User: What surface of the target does this nanobody cover? The target is a DUF4219 domain-containing protein from the grass family, Poaceae.

Target sequence: MGCIKDIPTLKGDNYAEWKRKLDLAFILGEVDWVLITPCPIEPAELIKGENESDADWQKRQRDNAPLVMSYDIEQKKWSLANKKCLAVVKNTIEPTILGSIPECDAVSEYLERIKSQFTGSSKTYAT

Starting nanobody: EVQLVESGGGVVQPGGSLRLSCVASRIDFSESVMAWYRQTPGNQRDWLATILSPSFSFYADSVKGRFTVSRDNAKNTVYLQMNSLRPEDTALYYCRDLIDDYWGQGTLVTVSS

Folding the sequences together gives this model.
């Protein structure tokens, strides 16, 4: 079976090539969706109204249960995909560059922080 | 609590082959991202290969075409097949869990005539 054998290490001069191959790896690993999907939002806690009948309250609880179950499933899927993407990104970055990037929980934000470093560098002529 | 145990190291002549194994315990191995590194005296550990799934892996330039990483999720094991070994491949070889950042203790490979 084919393996992805060609993600170069991110260095000062190869951001575009690194990003292109990283994106392909995420597609082939079926984790690319996490880059455009925000972390699921936990459903608000239900609180019985002061004038809400027991029957209406029980109906709201029954209607809410599928939302909570869906959240639990989707949050776990998102968290795992996000952790996998972060591991791959960090593994493919030269250590000196890795140390300069502030930690964050979401790979999409982490990638924006990386892009900011190389967008600024690529616009500056250093001699 | 997590344990990664490498094995399969040894002495081999140039051009030879070895297969390293790393058995993991107390992790969700099927969801892990596993990697191989090596270290020579006086140097940092060098990354060699990373594997997410049986069909999704990638390699450092220095070992492409010679080394192959694979995994058996049923046995909680990741492998490194090393072919066409050179004296420069002499090192202590480690496996690593990239998500939770655990390391094994290493297995020694010596390539010498």

Reply: It covers a helical face and the neighbouring N-terminal loop. All structures and binding changes here are computed, and none is confirmed by measurement. Numbering is sequential along each chain, rather than by an antibody scheme.

In the binder's CDR2, F56 lies against target A25 and G29, and F58 against target K5, I7, V88 and T92. CDR1 meets target L80 and K84, while CDR3 reaches target K83 and N91. Binder Y37, W47 and T50 hydrogen-bond to that same N91. Each round is compared with the reference, the best design so far.

User: Round 1 is Y59M in CDR2, where the tyrosine grazes target K5. Relative to the starting design, is this a tighter or a looser binder?

Reply: Looser, by prediction, so the start remains the reference. The variant has no reliable pose. Such a light contact explains little, though the aromatic ring may support the binder's local structure.

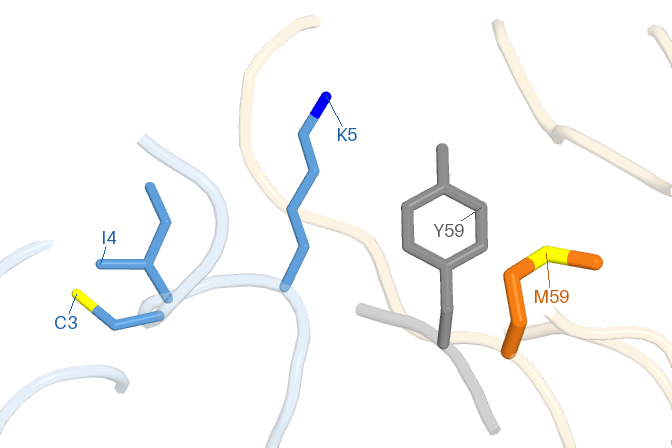
Y59M beside target C3, I4 and K5, with the old side chain gray, the new one orange and target residues blue. These views use one predicted model apiece and draw its polar contacts as dashes; the text counts only contacts that most of the models share.

User: Round 2 is L98V in CDR3, where the leucine rests against target N91. I claim it binds better than the reference. Agree or disagree?

Reply: Disagree; it is predicted to bind far worse and is dropped. No dependable pose emerges. Valine is also hydrophobic, but it is shorter and branches nearer the backbone, so it may fail to reach target N91.

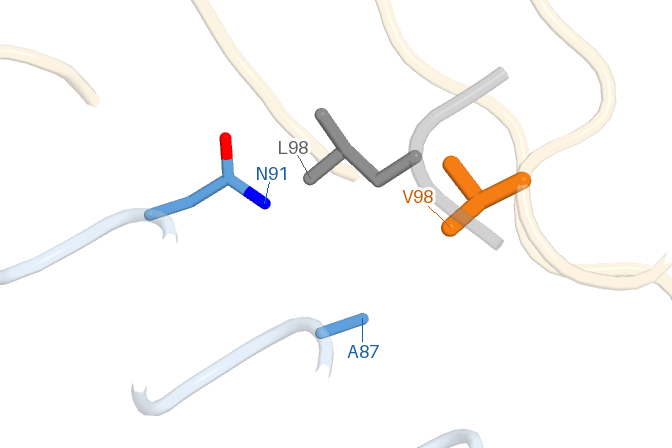
L98V with target A87 and N91.

User: Round 3 combines L52F, F56P and Y59G in CDR2. Binder L52 brushes target V88, F56 covers target A25 and G29, and Y59 grazes target K5. Is this an upgrade?

Reply: No, a large predicted downgrade, and the reference stands. The binder cannot be placed with confidence. Proline removes an aromatic surface and constrains the backbone, glycine loosens it, and phenylalanine adds bulk. Any of these could contribute.

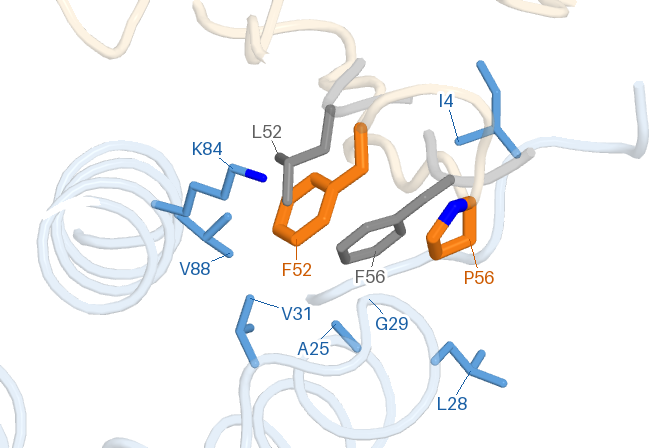
L52F and F56P with target residues including A25, G29, K84 and V88.

User: Round 4 pairs L52V with Y59F, replacing the same light contacts with target V88 and K5. Tighter or looser?

Reply: Tighter in the prediction, so both mutations enter the reference. Binder V52 now sits against target K84, and F59 against target I4. A smaller residue at 52 may let CDR2 settle better, and a ring without a hydroxyl may suit the nonpolar isoleucine. This round does not separate the two effects.

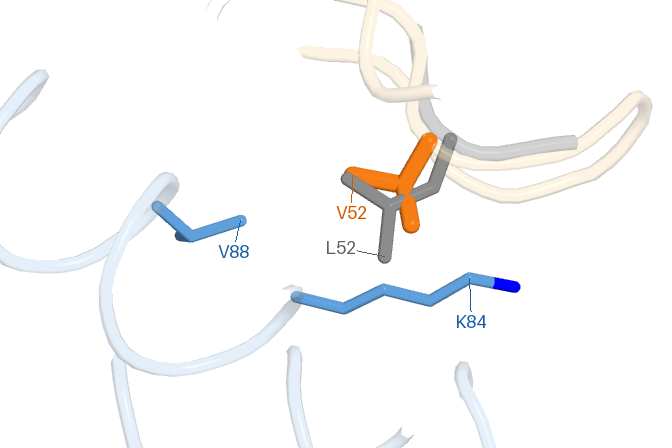
L52V with target K84 and V88.

User: Round 5 brings S57G and L98F. Binder S57, in CDR2, shares a backbone-to-backbone hydrogen bond with target K5, and L98 leans on target N91. Suppose I say it binds better. Do you agree?

Reply: I disagree; computed binding is far worse, and neither mutation stays. There is no trustworthy pose to inspect. Glycine could make the paired backbone too flexible, or phenylalanine could crowd the space by target N91.

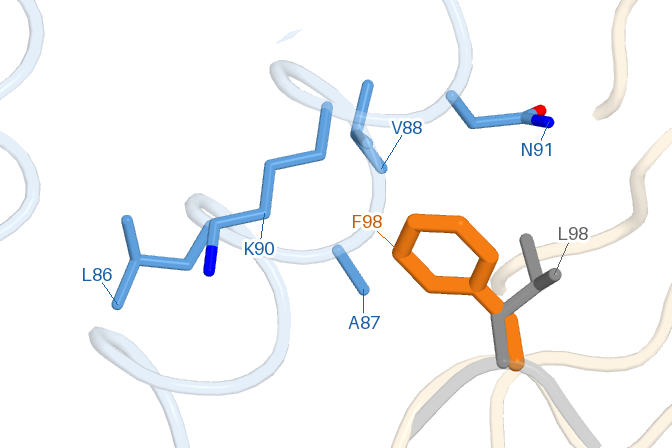
L98F, with the variant laid onto the earlier design's pose, near target A87, K90 and N91.

User: Round 6 has E31I in CDR1, plus S55D and S57P in CDR2. In this reference, E31 contacts target L80, S55 skims target C3, and S57 pairs with the backbone of target K5. An upgrade?

Reply: No, a steep predicted downgrade, so the set is discarded. The placement is uncertain. Proline is a plausible culprit, since it lacks the amide hydrogen used in backbone pairing, but the other mutations could also matter.

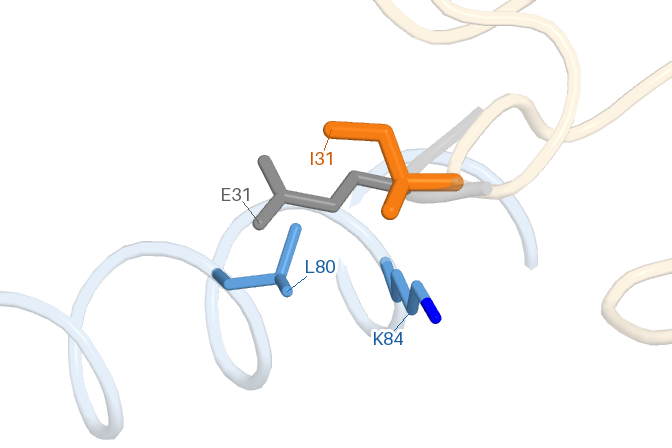
E31I with target L80 and K84.

User: Round 7 is S57V, F58R and I99F. Binder S57 holds that backbone bond, F58 lies among target K5, I7, V88 and T92, and I99 in CDR3 meets target K83. Does it bind more tightly or more loosely?

Reply: Much more loosely, as modelled, leaving the reference unchanged. No clear pose appears. Arginine would bring a positive charge into a largely nonpolar patch beside a lysine, which seems unfavorable, although its effect is not isolated.

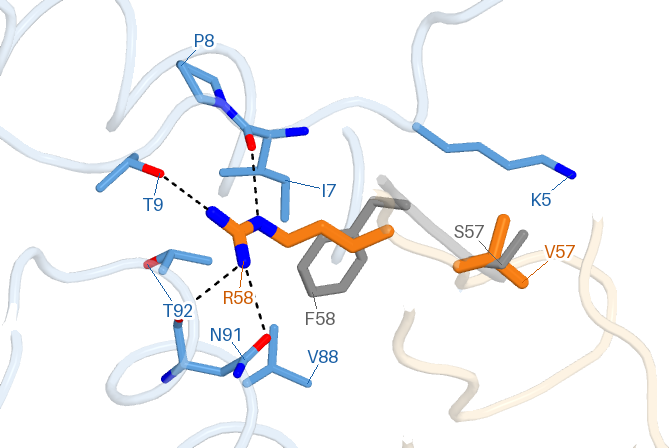
F58R and S57V with target residues including K5, I7, V88 and T92.

User: Round 8 is F58Y alone, changing the ring that touches target K5, I7, V88 and T92. The claim is that it beats the reference. Agree or disagree?

Reply: Agree, it is predicted to bind better, and it becomes the reference. Binder Y58 keeps target I7, V88 and T92, gives up K5, and both touches and hydrogen-bonds to N91. Binder I99 also gains contact with target K84. Tyrosine probably suits this spot because its ring covers the nonpolar patch while its hydroxyl can reach the polar edge.

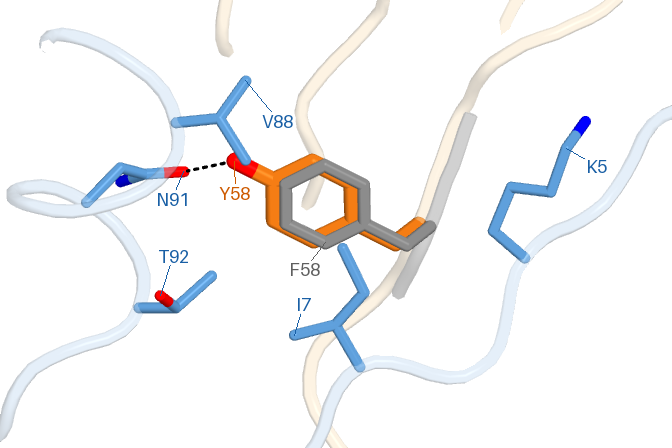
F58Y with target K5, I7, V88, N91 and T92.

User: Round 9 combines Y58F and L98G. Both old residues touch target N91, with Y58 also bonding to it and covering target I7, V88 and T92. Is that an upgrade?

Reply: No, a major downgrade in the prediction, and it is set aside. The variant has no convincing pose. Y58F alone would restore the round 4 design, which has one, so that loss points to L98G. Glycine presumably leaves a gap beside target N91.

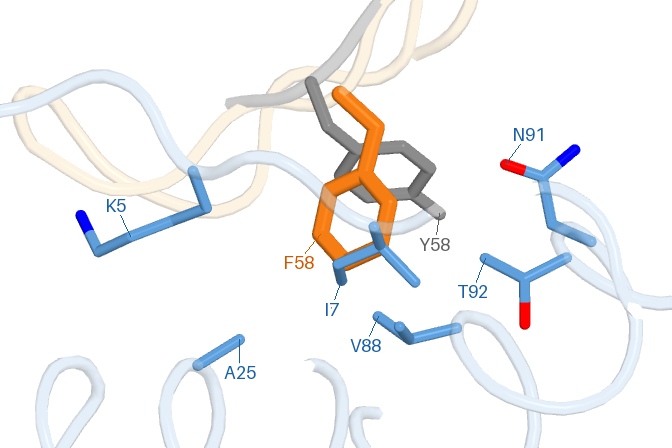
Y58F, with the variant laid onto the earlier design's pose, near target I7, V88, N91 and T92.

User: Round 10 is Y58F with F59Y. Binder Y58 bonds to target N91, and F59 rests on target I4. Tighter or looser than the reference?

Reply: Predicted to be looser, so the reference holds. Binder F58 still covers target I7, V88 and T92 but loses N91, and Y59 makes no lasting contact. The hydroxyl's location seems to matter: it has a polar partner at 58, whereas the ring at 59 had a nonpolar neighbour.

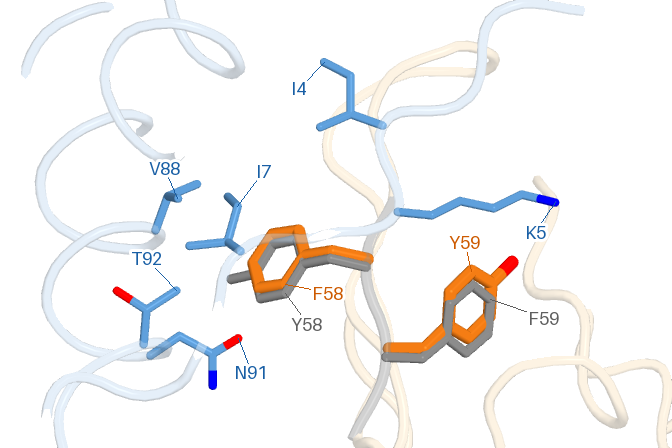
Y58F and F59Y with target residues including I4, I7, V88 and N91.

User: Round 11 makes S55Q, Y58M and I99P. Binder S55 now touches target C3 and has a backbone hydrogen bond to target K5. Y58 spans target I7, V88, N91 and T92, and I99 meets target K83 and K84. I propose that it binds better. Agreed?

Reply: No; it is expected to bind far worse, and nothing carries forward. Without a reliable pose, the cause is open. Losing the ring and hydroxyl at 58 could hurt, as could forcing a proline into CDR3.

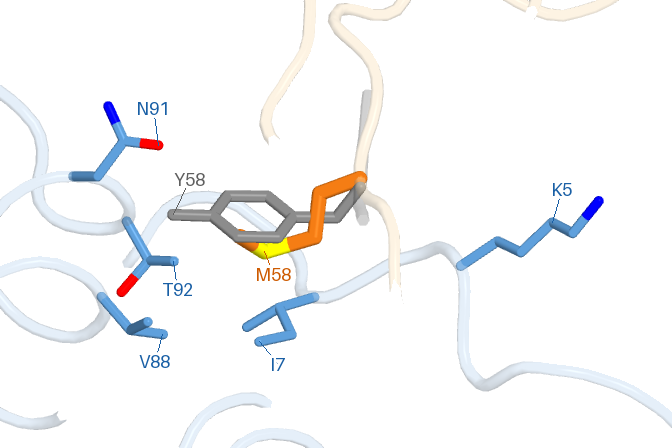
Y58M with target K5, I7, V88, N91 and T92.

User: Round 12 pairs S55D, at the serine by target C3 and K5, with Y58F, at the tyrosine bonded to target N91. Is it an upgrade?

Reply: No, a computed downgrade, and the reference stays. Binder D55 keeps the backbone bond to target K5 but leaves C3. Binder F58 trades target N91 for K5. Elsewhere, binder Y37 gains a hydrogen bond to target N91, and I99 loses target K84. The new bond apparently does not offset the losses, and the aspartate's share is unclear.

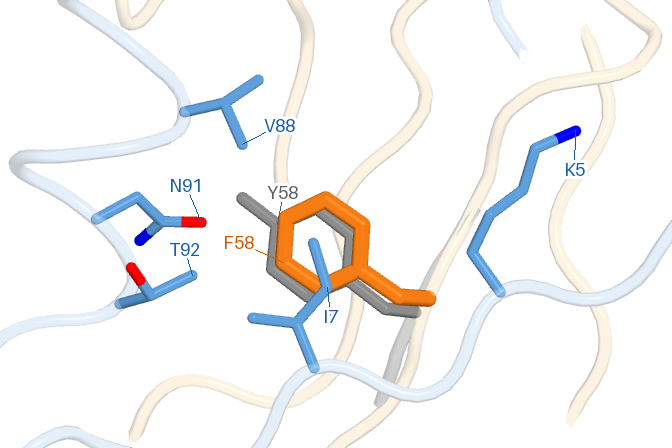
Y58F with target K5, I7, V88, N91 and T92.

User: Round 13 is F56H and I99Y. Binder F56 now nestles among target K5, I7, A25, F26, G29 and V88, while I99 lies along target K83 and K84. Tighter or looser?

Reply: Far looser by prediction, and both are rejected. The binder adopts a different pose. Its H56 hydrogen-bonds to target E42 and D72 and touches V68 and Y71, while its Y99 lies against target R62 and bonds to that residue's backbone. Polar histidine may fit the original hydrophobic patch poorly, though the bulkier tyrosine could also drive the move.

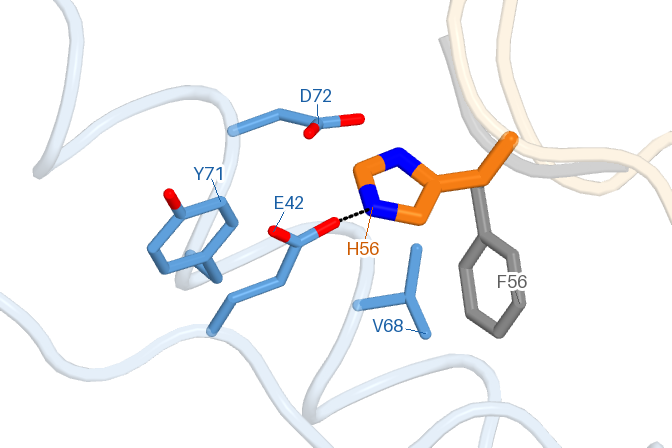
F56H, with the old binder laid onto the new pose, near target E42, V68, Y71 and D72.

User: Round 14 combines E31I, V52L and L98E. Here E31 touches target L80 and forms a salt bridge with target K84, V52 only brushes target K84 and V88, and L98 meets target N91. My claim is better binding. Agree or disagree?

Reply: Disagree; modelled binding is far worse, so the reference is kept. No pose is convincing. That matches the earlier replacements of L98 and suggests that leucine's shape matters, but the changes at 31 and 52 may add to the cost.

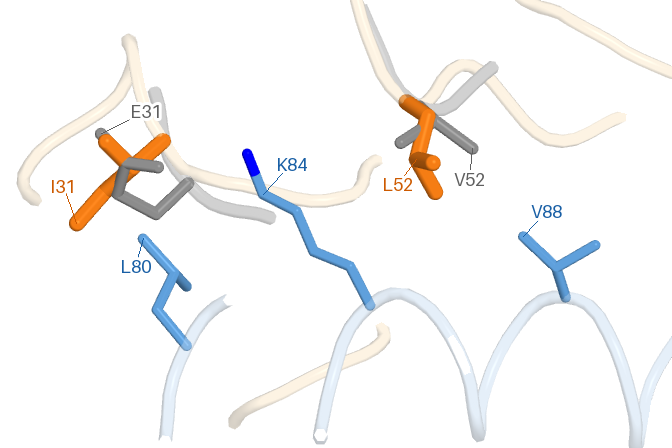
E31I and V52L with target L80, K84 and V88.

User: Round 15 is V52L, S55D and Y58F. Binder V52 skims target K84 and V88, S55 meets target C3 and K5, and Y58 covers target I7, V88 and T92 while bonding to N91. An upgrade?

Reply: No, a large predicted downgrade, which is not retained. Binder L52 and D55 only graze target V88 and C3, respectively. Binder F58 touches target K5, V88 and T92 but loses I7 and N91. Binder F56 loses target F26, while K64 gains packing against target D6. Only V52L distinguishes this from the milder decline in round 12, so the longer leucine may keep the CDR2 rings from seating well.

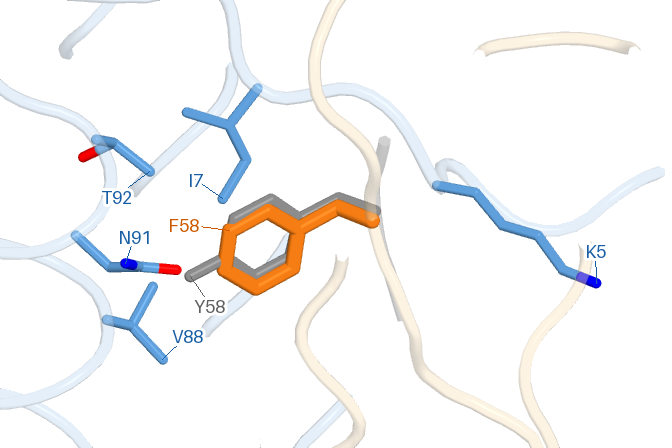
Y58F with target K5, I7, V88, N91 and T92.

User: Round 16 brings E31N, S57T and D101E. Binder E31 touches target L80 and has the salt bridge to target K84, S57 pairs with the backbone of target K5, and D101 in CDR3 has no consistent target contact. Tighter or looser?

Reply: Tighter, as predicted, making this the new reference. Binder N31 keeps target L80 without the salt bridge, T57 keeps the backbone bond, and E101 also lacks a steady partner. The contacts do not explain the gain. Threonine may favor an extended backbone, but no single mutation can take the credit.

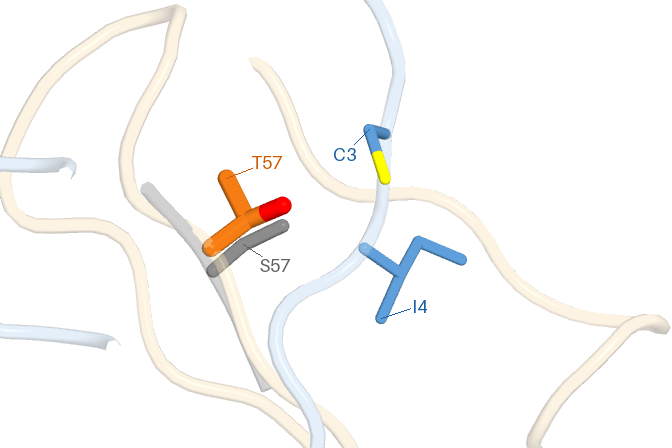
S57T with target C3 and I4.

User: Which design is best overall?

Reply: The round 16 design, carrying E31N, L52V, S57T, F58Y, Y59F and D101E. It is predicted to bind far better than the start, with a confidently modelled interface.

Its sequence: EVQLVESGGGVVQPGGSLRLSCVASRIDFSNSVMAWYRQTPGNQRDWLATIVSPSFTYFADSVKGRFTVSRDNAKNTVYLQMNSLRPEDTALYYCRDLIDEYWGQGTLVTVSS

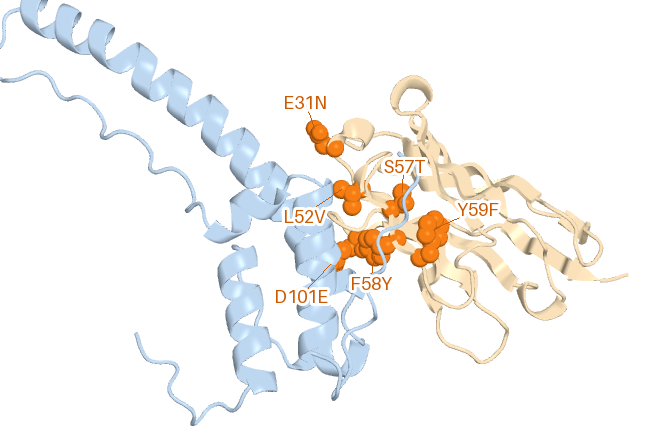
The whole final complex, with the target pale blue, the binder pale orange and side chains that differ from the start as orange spheres.

User: What does this target want from a binder?

Reply: The predictions favor an aromatic CDR2. Binder F56 covers the patch around target A25, F26, G29 and V88, while Y58 spans target I7, V88 and T92 and hydrogen-bonds to N91. Binder W47, T50 and L98 also surround that asparagine. Small polar residues, S55 and T57, hold target K5 through backbone bonds.

Valine is favored over leucine at binder position 52, alongside phenylalanine at 59, although neither is a steady contact in the final model. Aliphatic side chains suit the lysine stems, with binder V33 against target K84 and I99 against target K83 and K84. Binder K64 keeps a salt bridge to target D6, whereas the one from position 31 appears dispensable.

The predictions argue most directly against replacing L98 with something smaller, losing the hydroxyl at 58, or putting methionine at 59. They also disfavor other replacements of L98, substitutions of F56 or I99, nonaromatic residues at 58, and proline or glycine at the loop positions tried, though that evidence comes from combined mutations.